Side-chain changes in a minibinder against a phage gp6-like connector protein

The target is a phage gp6-like head-tail connector protein from Mycolicibacterium. Its site is a helical surface with both nonpolar and charged side chains.

Target sequence: MPWQPPYASAADLAGWLGVEVDPELALATEAASRAIDRACNRQFGQISSSEFRYYTAEWHHDRWLVGIDDLMTDTSLTVEVDNDQDGVPEAEITEYRLTPINAAAIGKPWTAIEILPSSPVKPNGLHHGVRVSARWGWSAVPNAIKLATMIQASRLYERRQNVAGQLREKEVDDVRLQWGLTGGTVELDADVLASVGAYRRVWAAV

Starting binder, 82 residues: QKKRYREQFKRFMKKLEDFLENSGNEEALRQFMKLKRKIEENPPDDPEDFEKYMLKLLRQFEDNEEINESLFDIFIDFFRKR

The two are predicted to dock like this:
Amino acid sequence: MPWQPPYASAADLAGWLGVEVDPELALATEAASRAIDRACNRQFGQISSSEFRYYTAEWHHDRWLVGIDDLMTDTSLTVEVDNDQDGVPEAEITEYRLTPINAAAIGKPWTAIEILPSSPVKPNGLHHGVRVSARWGWSAVPNAIKLATMIQASRLYERRQNVAGQLREKEVDDVRLQWGLTGGTVELDADVLASVGAYRRVWAAV
Amino acid sequence: QKKRYREQFKRFMKKLEDFLENSGNEEALRQFMKLKRKIEENPPDDPEDFEKYMLKLLRQFEDNEEINESLFDIFIDFFRKR
């Protein structure tokens, strides 16, 4: 499953609508999925292999906290400091914990790294001074997100006003422009937006 | 087209009712039966009405992960199998 994948398949959407699969169905699921991401301020896919990402540590009373992208897999996780900001970390942090501490018990991602006060290696708070290697994202797309995506995609599909309810392949780029897939102009219907509210993430100020 | 969606919706609601009866969750069944009565007063005439009611069900059980997963499986299996 990639980063920012479609959360519903064209085949499932076709079955939902009682129509034959066509290219416009895939475009509708893409548009709806990206609208879900914008509404929730996160994405629900997972990269296939670990990659590095850079974050800024913030001091909170007695320890450093690092806000990170959604994480549900901690195998192969490494946390390193780049205290001179040259892009090459100096040292690894091994005394940390992932928070919220009970995230796994309720099927939610970790969203922060708490560096333990006992850690001999600490960041210095400089911008992007913590490098983290992980398999970023959600281990599975929540079913509520899949259903919300399916419903919004079905509405996008049915609201298109040209004579053909189905696209020929040469018209696919025109639909992509109409729905604003590259510009992110599709918005969720109010009832769909309300249905995914529990999945909204509030990020710390950047 | 209206008859087709109403018949599909009736079958869907019966599957969901059967699931909830077998789950042993009396509160969930009670909440479902209240929603079912409201829906029967204003049955869906098109796919958008159907979707509106499914979103209501999703919201009603959003905090019960077990029921929510089963709801989604029932939703998808129903439409995939016709």
């Amino acid at each position: 499953m990639p980063w920012q994948p479609p959360y519903a398949s064209a085949a499932d959407l076709a079955g939902w609508l009682g129509v034959e699969v066509d290219p416009e169905l895939a475009l509708a699921t893409e548009a709806a999925s990206r609208a879900i991401d914008r509404a929730c301020n996160r994405q629900f896919g997972q990269i296939s292999s670990s990659e590095f990402r850079y974050y800024t540590a913030e001091w909170h009373h007695d320890r450093w906290l690092v806000g990170i992208d959604d994480l549900m897999t901690d195998t192969s996780l490494t946390v390193e400091v780049d205290n001179d900001q040259d892009g090459v970390p100096e040292a690894e942090i091994t005394e940390y914990r992932l928070t919220p501490i009970n995230a796994a018990a309720i099927g939610k991602p970790w969203t922060a790294i708490e560096i333990l006060p006992s850690s001999p290696v600490k960041p210095n708070g400089l911008h992007h001074g913590v490098r983290v290697s992980a398999r970023w994202g959600w281990s599975a797309v929540p079913n509520a997100i899949k259903l919300a995506t399916m419903i919004q995609a079905s509405r996008l599909y049915e609201r298109r006003q040209n004579v053909a309810g189905q696209l020929r392949e040469k018209e696919v780029d025109d639909v992509r422009l109409q729905w604003g897939l590259t510009g992110g102009t599709v918005e969720l219907d109010a009832d769909v937006l309300a249905s995914v509210g529990a999945y909204r993430r509030v990020w710390a100020a950047v | 087209q209206k008859k087709r969606y109403r018949e599909q919706f009736k079958r869907f609601m019966k599957k969901l009712e059967d699931f909830l009866e077998n789950s042993g969750n009396e509160e969930a069944l009670r909440q479902f039966m209240k929603l079912k009565r409201k829906i029967e007063e204003n049955p869906p005439d098109d796919p958008e009405d159907f979707e509106k009611y499914m979103l209501k069900l999703l919201r009603q059980f959003e905090d019960n992960e077990e029921i929510n997963e089963s709801l989604f499986d029932i939703f998808i299996d129903f439409f995939r199998k016709r």

All structures and outcomes here are computed, and none rests on a binding measurement. Each trial is compared with the reference, the best design up to that point. Residues cited between 45 and 82 are the binder's; all others are the target's.

Trial 1. E51L and R59G alter binder helix 3, where E51 lies against target W16 and I151 and forms a salt bridge with R155, and R59 rests on S195. The variant ranks lower. It cannot be placed reliably on the target, perhaps because leucine forfeits the charge pair or because glycine loosens the helix.

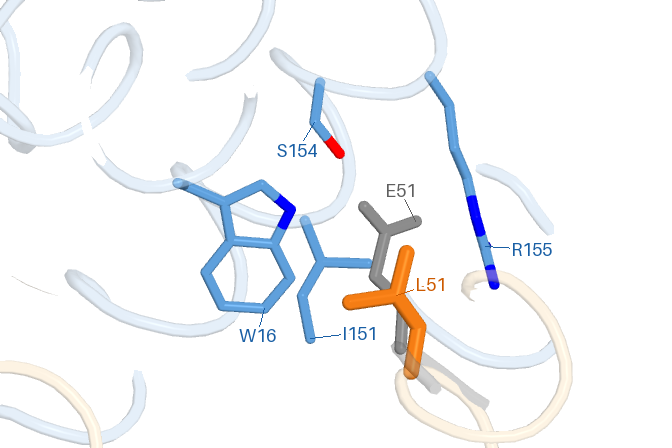
E51L near target W16, I151 and R155, with the old side chain gray, the new one orange and target residues blue. The close-ups each come from a single predicted structure, whose polar contacts are dashed; the discussion ignores those that don't recur across predictions.

Trial 2. E51Y replaces the same salt-bridging glutamate, while K52E reverses the charge of a lysine that grazes target D191. Predicted binding is weaker, and the pose is uncertain. Tyrosine may be too bulky here, and E52 could be repelled by D191.

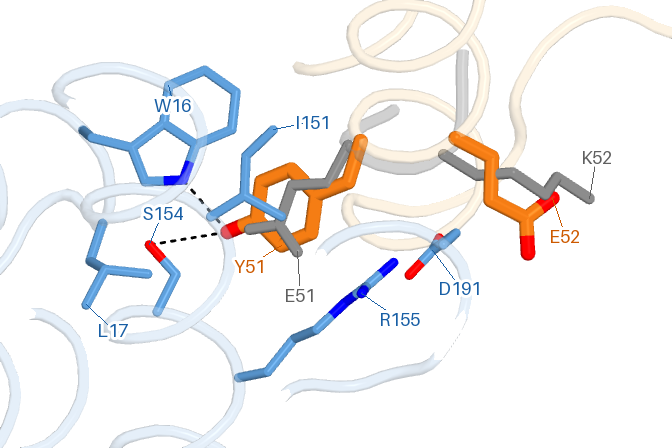
E51Y and K52E near target W16, I151, R155 and D191.

Trial 3. L58M changes a helix 3 residue packed against target L147, and N68R a helix 4 residue that brushes N143. The ranking is essentially unchanged. M58 adds contact with A144, whereas R68 only skims N143, A144 and Y199. The pair is not adopted.

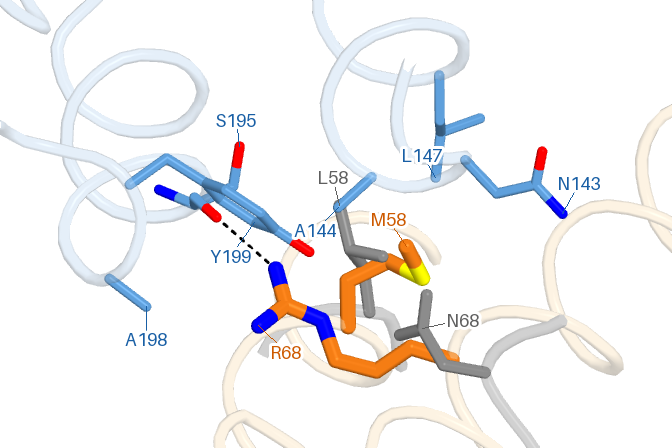
L58M and N68R near target N143, A144, L147 and Y199.

Trial 4. L58I alone changes the leucine resting on target L147. The design ranks higher and becomes the reference. I58 keeps L147 and also reaches N143 and A144, while binder E69 gains a hydrogen bond to N143. Since the isomers differ in branching, a better fit in shape is the likely cause.

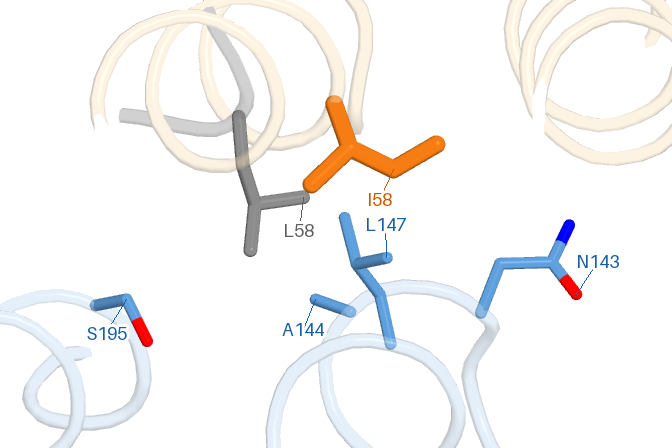
L58I near target N143, A144 and L147.

Trial 5. I76N and F79M fall in helix 4, where I76 scarcely meets target M150 and F79 lies on W16. Predicted binding is stronger, and both are carried forward. N76 hydrogen-bonds to W16, M79 keeps the packing there, and R80 settles against G15. A polar partner beside a flexible nonpolar one may suit the tryptophan, despite the loss of E48's salt bridge to R159 and the bonds from N68 and E69 to N143.

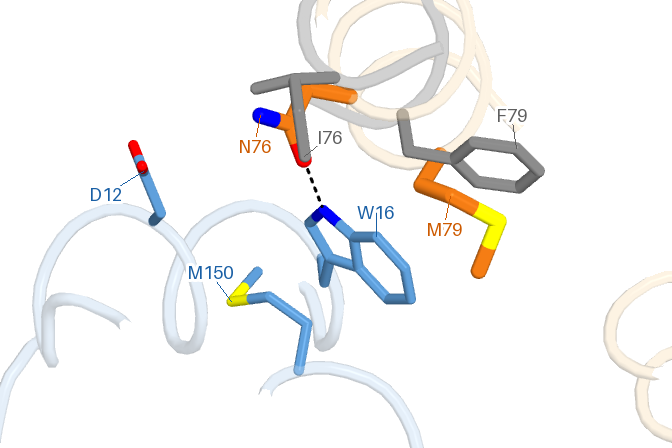
F79M and I76N near target D12, W16 and M150.

Trial 6. E48A removes a helix 3 glutamate at the fringe of target R155, and I58V shortens the residue covering N143, A144 and L147. This pair ranks below the reference. V58 no longer reaches N143, and K52 leaves D191. Valine may be too small, although the lost charge at 48 could also matter.

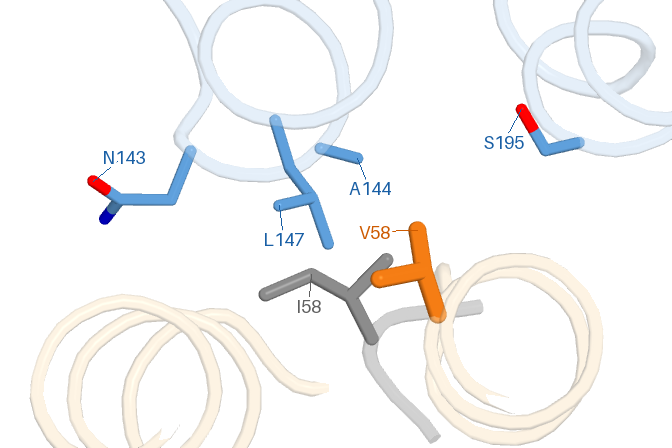
I58V near target N143, A144 and L147.

Trial 7. R80T replaces a helix 4 arginine lying against target G15. Predicted binding stays about level, and R80 is retained. Threonine makes the same contact, suggesting that neither length nor positive charge is essential here.

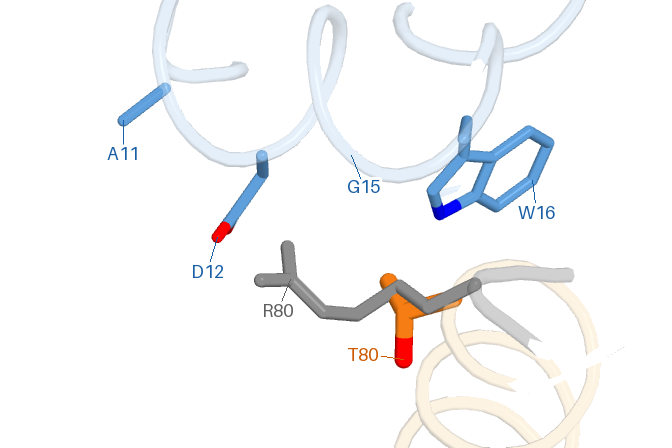
R80T near target D12, G15 and W16.

Trial 8. E51L, L55F and F72M are made together. E51 pairs with target R155, L55 sits among L147, I151, D191, V192 and S195, and F72 covers N143, K146, L147 and M150. The variant ranks far lower. L51 keeps I151 but lacks the salt bridge, F55 gains A148 but loses D191 and V192, and M72 loses M150. Any of these losses could contribute.

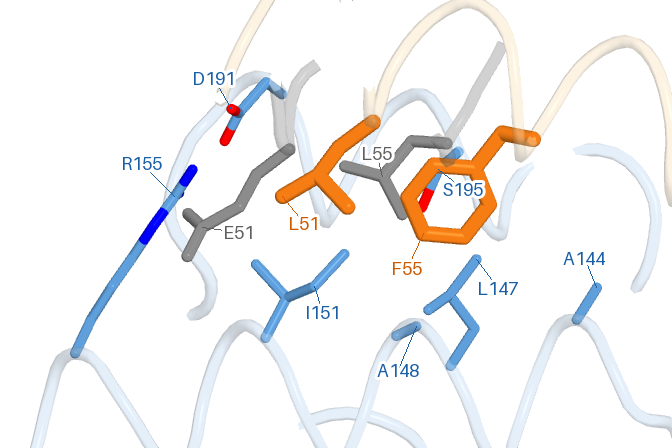
L55F and E51L near target L147, I151, R155 and D191.

Trial 9. M79L exchanges the methionine on target W16 for another nonpolar residue. Predicted binding is much weaker. L79 still touches W16, but N76 loses its hydrogen bond there, F72 leaves L147, and K52 leaves D191. Leucine, branched and shorter in reach, may seat helix 4 differently and so disturb distant contacts.

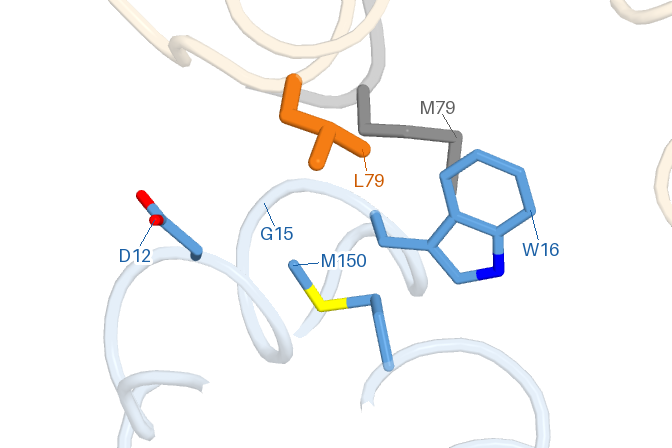
M79L near target W16 and M150, with the old binder superimposed on the new pose.

Trial 10. E48D, E51A and I58G shorten helix 3 residues that respectively graze target R155, form a salt bridge with it, and cover N143, A144 and L147. The ranking falls sharply, and no dependable pose emerges. Stripping both polar and nonpolar contacts probably leaves too little to hold this helix in place.

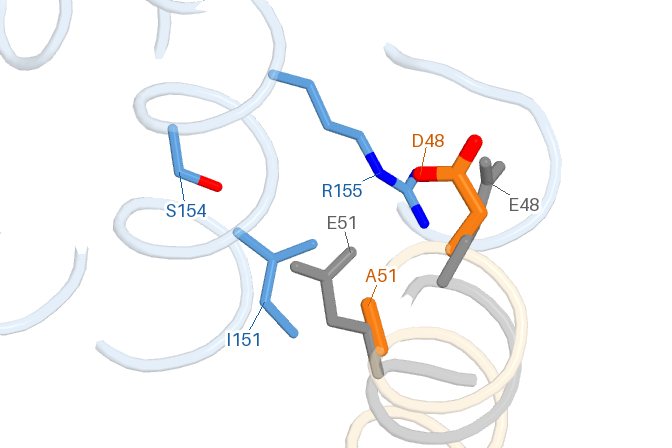
E51A and E48D near target I151, S154 and R155.

Trial 11. D45R changes a loop residue without lasting target contact, E51H the partner of I151 and R155, and E69S a helix 4 residue just touching N143. The design ranks higher and is the new reference. H51 stays on I151 and hydrogen-bonds to R155, so a salt bridge appears unnecessary. R45 and S69 add no contacts, though they make the binder less negative. Elsewhere M54 gains L147, E62 bonds to Y199, and L55 trades D191 and V192 for A148. No single change can be credited.

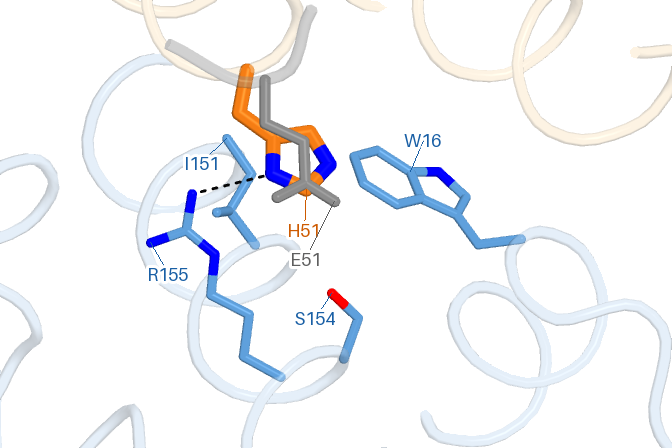
E51H near target W16, I151 and R155.

Trial 12. E48A removes a side chain now resting on target R155, and N68F replaces one now hydrogen-bonded to N143. Predicted binding weakens greatly, with no trustworthy pose. Phenylalanine cannot supply that bond and may crowd N143, but the truncation at 48 may share the blame.

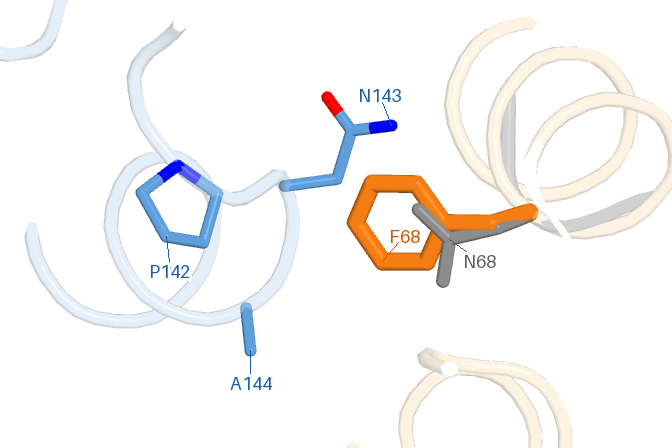
N68F near target P142, N143 and A144, with the variant superimposed on the earlier design's pose.

Trial 13. H51L replaces the histidine contacting target I151 and R155, and R82W the terminal residue that brushes W16. The variant ranks lower. L51 lies against W16, M150 and I151, while W82 packs against W16 and bonds to its backbone. These gains apparently fail to offset the lost bonds from position 51 to R155 and from N76 to W16, and E48 now sits near the like-charged E158.

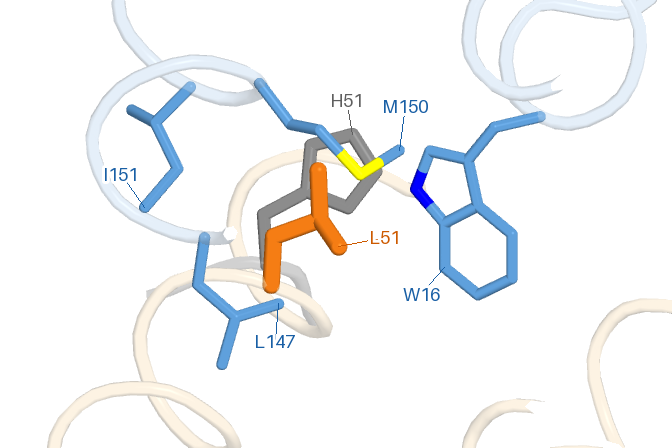
H51L near target W16, M150 and I151, with the old binder superimposed on the new pose.

Trial 14. E62A changes a loop residue hydrogen-bonded to target Y199, and N76Q lengthens the one bonded to W16. Predicted binding is far weaker. The binder shifts: A62 only grazes A198, Q76 finds no stable partner, and H51 swaps its bond from R155 to W16. Glutamine keeps the amide, so its loss of contact suggests that length matters at 76.

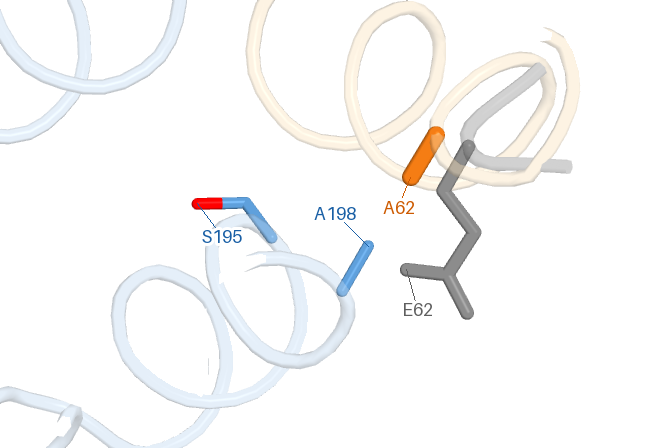
E62A near target S195 and A198, with the old binder superimposed on the new pose.

Trial 15. I58M changes the residue covering target N143, A144 and L147, and N68S shortens the one bonded to N143. The pair ranks higher and is carried forward. M58 keeps the same partners, and S68 both bonds to N143 and packs against it. L55 regains D191 and V192, and F72 gains M150, although E62 loses its bond to Y199. As methionine with R68 brought no gain in trial 3, serine or the combination may be responsible.

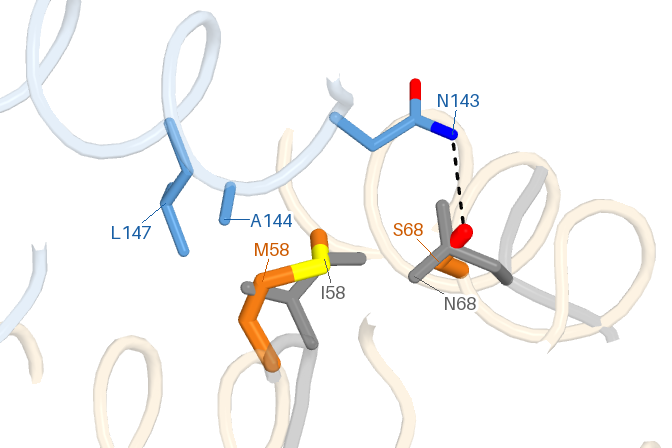
I58M and N68S near target N143, A144 and L147.

Trial 16. Y53F removes a hydroxyl from a helix 3 residue with no persistent target contact. The ranking hardly moves, and Y53 stays. F53 likewise remains outside the interface, which probably explains the indifference.

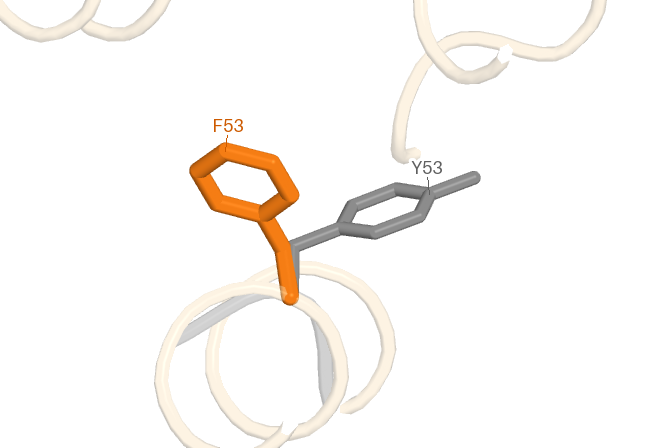
Y53F, with no target residue near enough to be drawn.

Trial 17. E48D shortens the glutamate grazing target R155, and S68H enlarges the serine bonded to N143. Predicted binding is weaker. D48 forms a salt bridge with R155, but H51 loses its bond to that arginine, and H68 only skims N143, A144 and Y199. The new charge pair seems not to repay the lost hydrogen bonds.

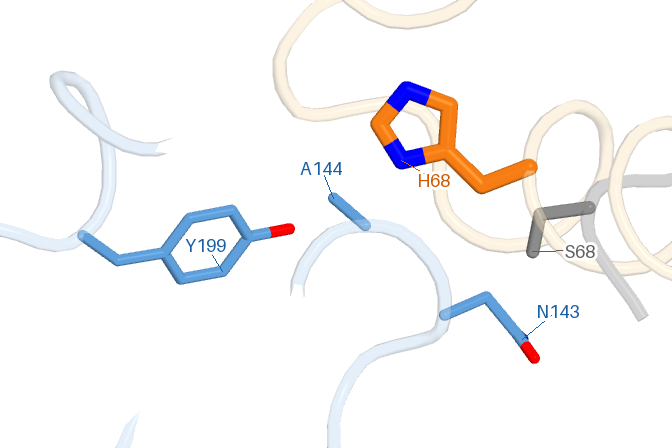
S68H near target N143, A144 and Y199.

Trial 18. H51L, M54Y and L55Y alter helix 3, where H51 bonds to target R155, M54 lies on W16 and L147, and L55 spans L147, I151, D191, V192 and S195. The variant ranks far below the reference and has no reliable pose. The tyrosines may overfill the interface, while leucine cannot bond to R155.

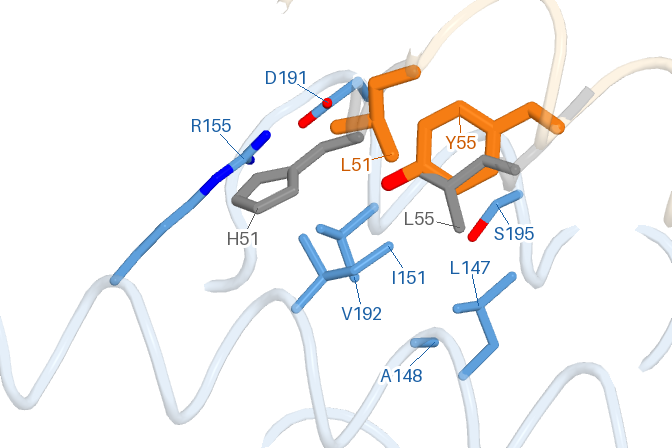
L55Y and H51L near target L147, I151, R155 and D191.

The best design is that of trial 15, which carries D45R, E51H, L58M, N68S, E69S, I76N and F79M. It ranks far above the start, and its interface is modelled with confidence.

Final binder: QKKRYREQFKRFMKKLEDFLENSGNEEALRQFMKLKRKIEENPPRDPEDFHKYMLKLMRQFEDNEEISSSLFDIFNDFMRKR

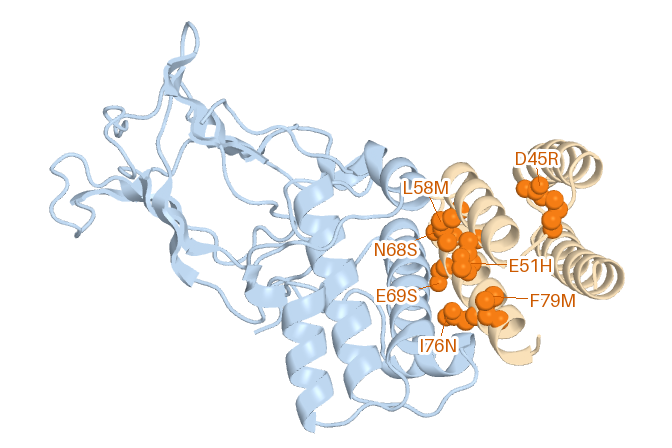
The final complex, with the target pale blue, the binder pale orange and side chains that differ from the start as orange spheres.

The predictions favor a nonpolar core around target L147, supplied by binder M54, L55, M58, F72 and F75, with L55 also covering I151. Isoleucine or methionine suits position 58. Around this core they favor polar side chains of suitable length: histidine at 51 for R155, serine at 68 for N143, and asparagine at 76 for W16, with methionine at 79 packing on the same tryptophan. Positions 53 and 80 tolerate the changes tried.

The clearest thing to avoid is leucine at 79. Other warnings come from combined changes and are less certain: leucine, alanine or tyrosine at 51, aromatic rings at 55 or 68, valine or glycine at 58, glutamine at 76, and shortening E48.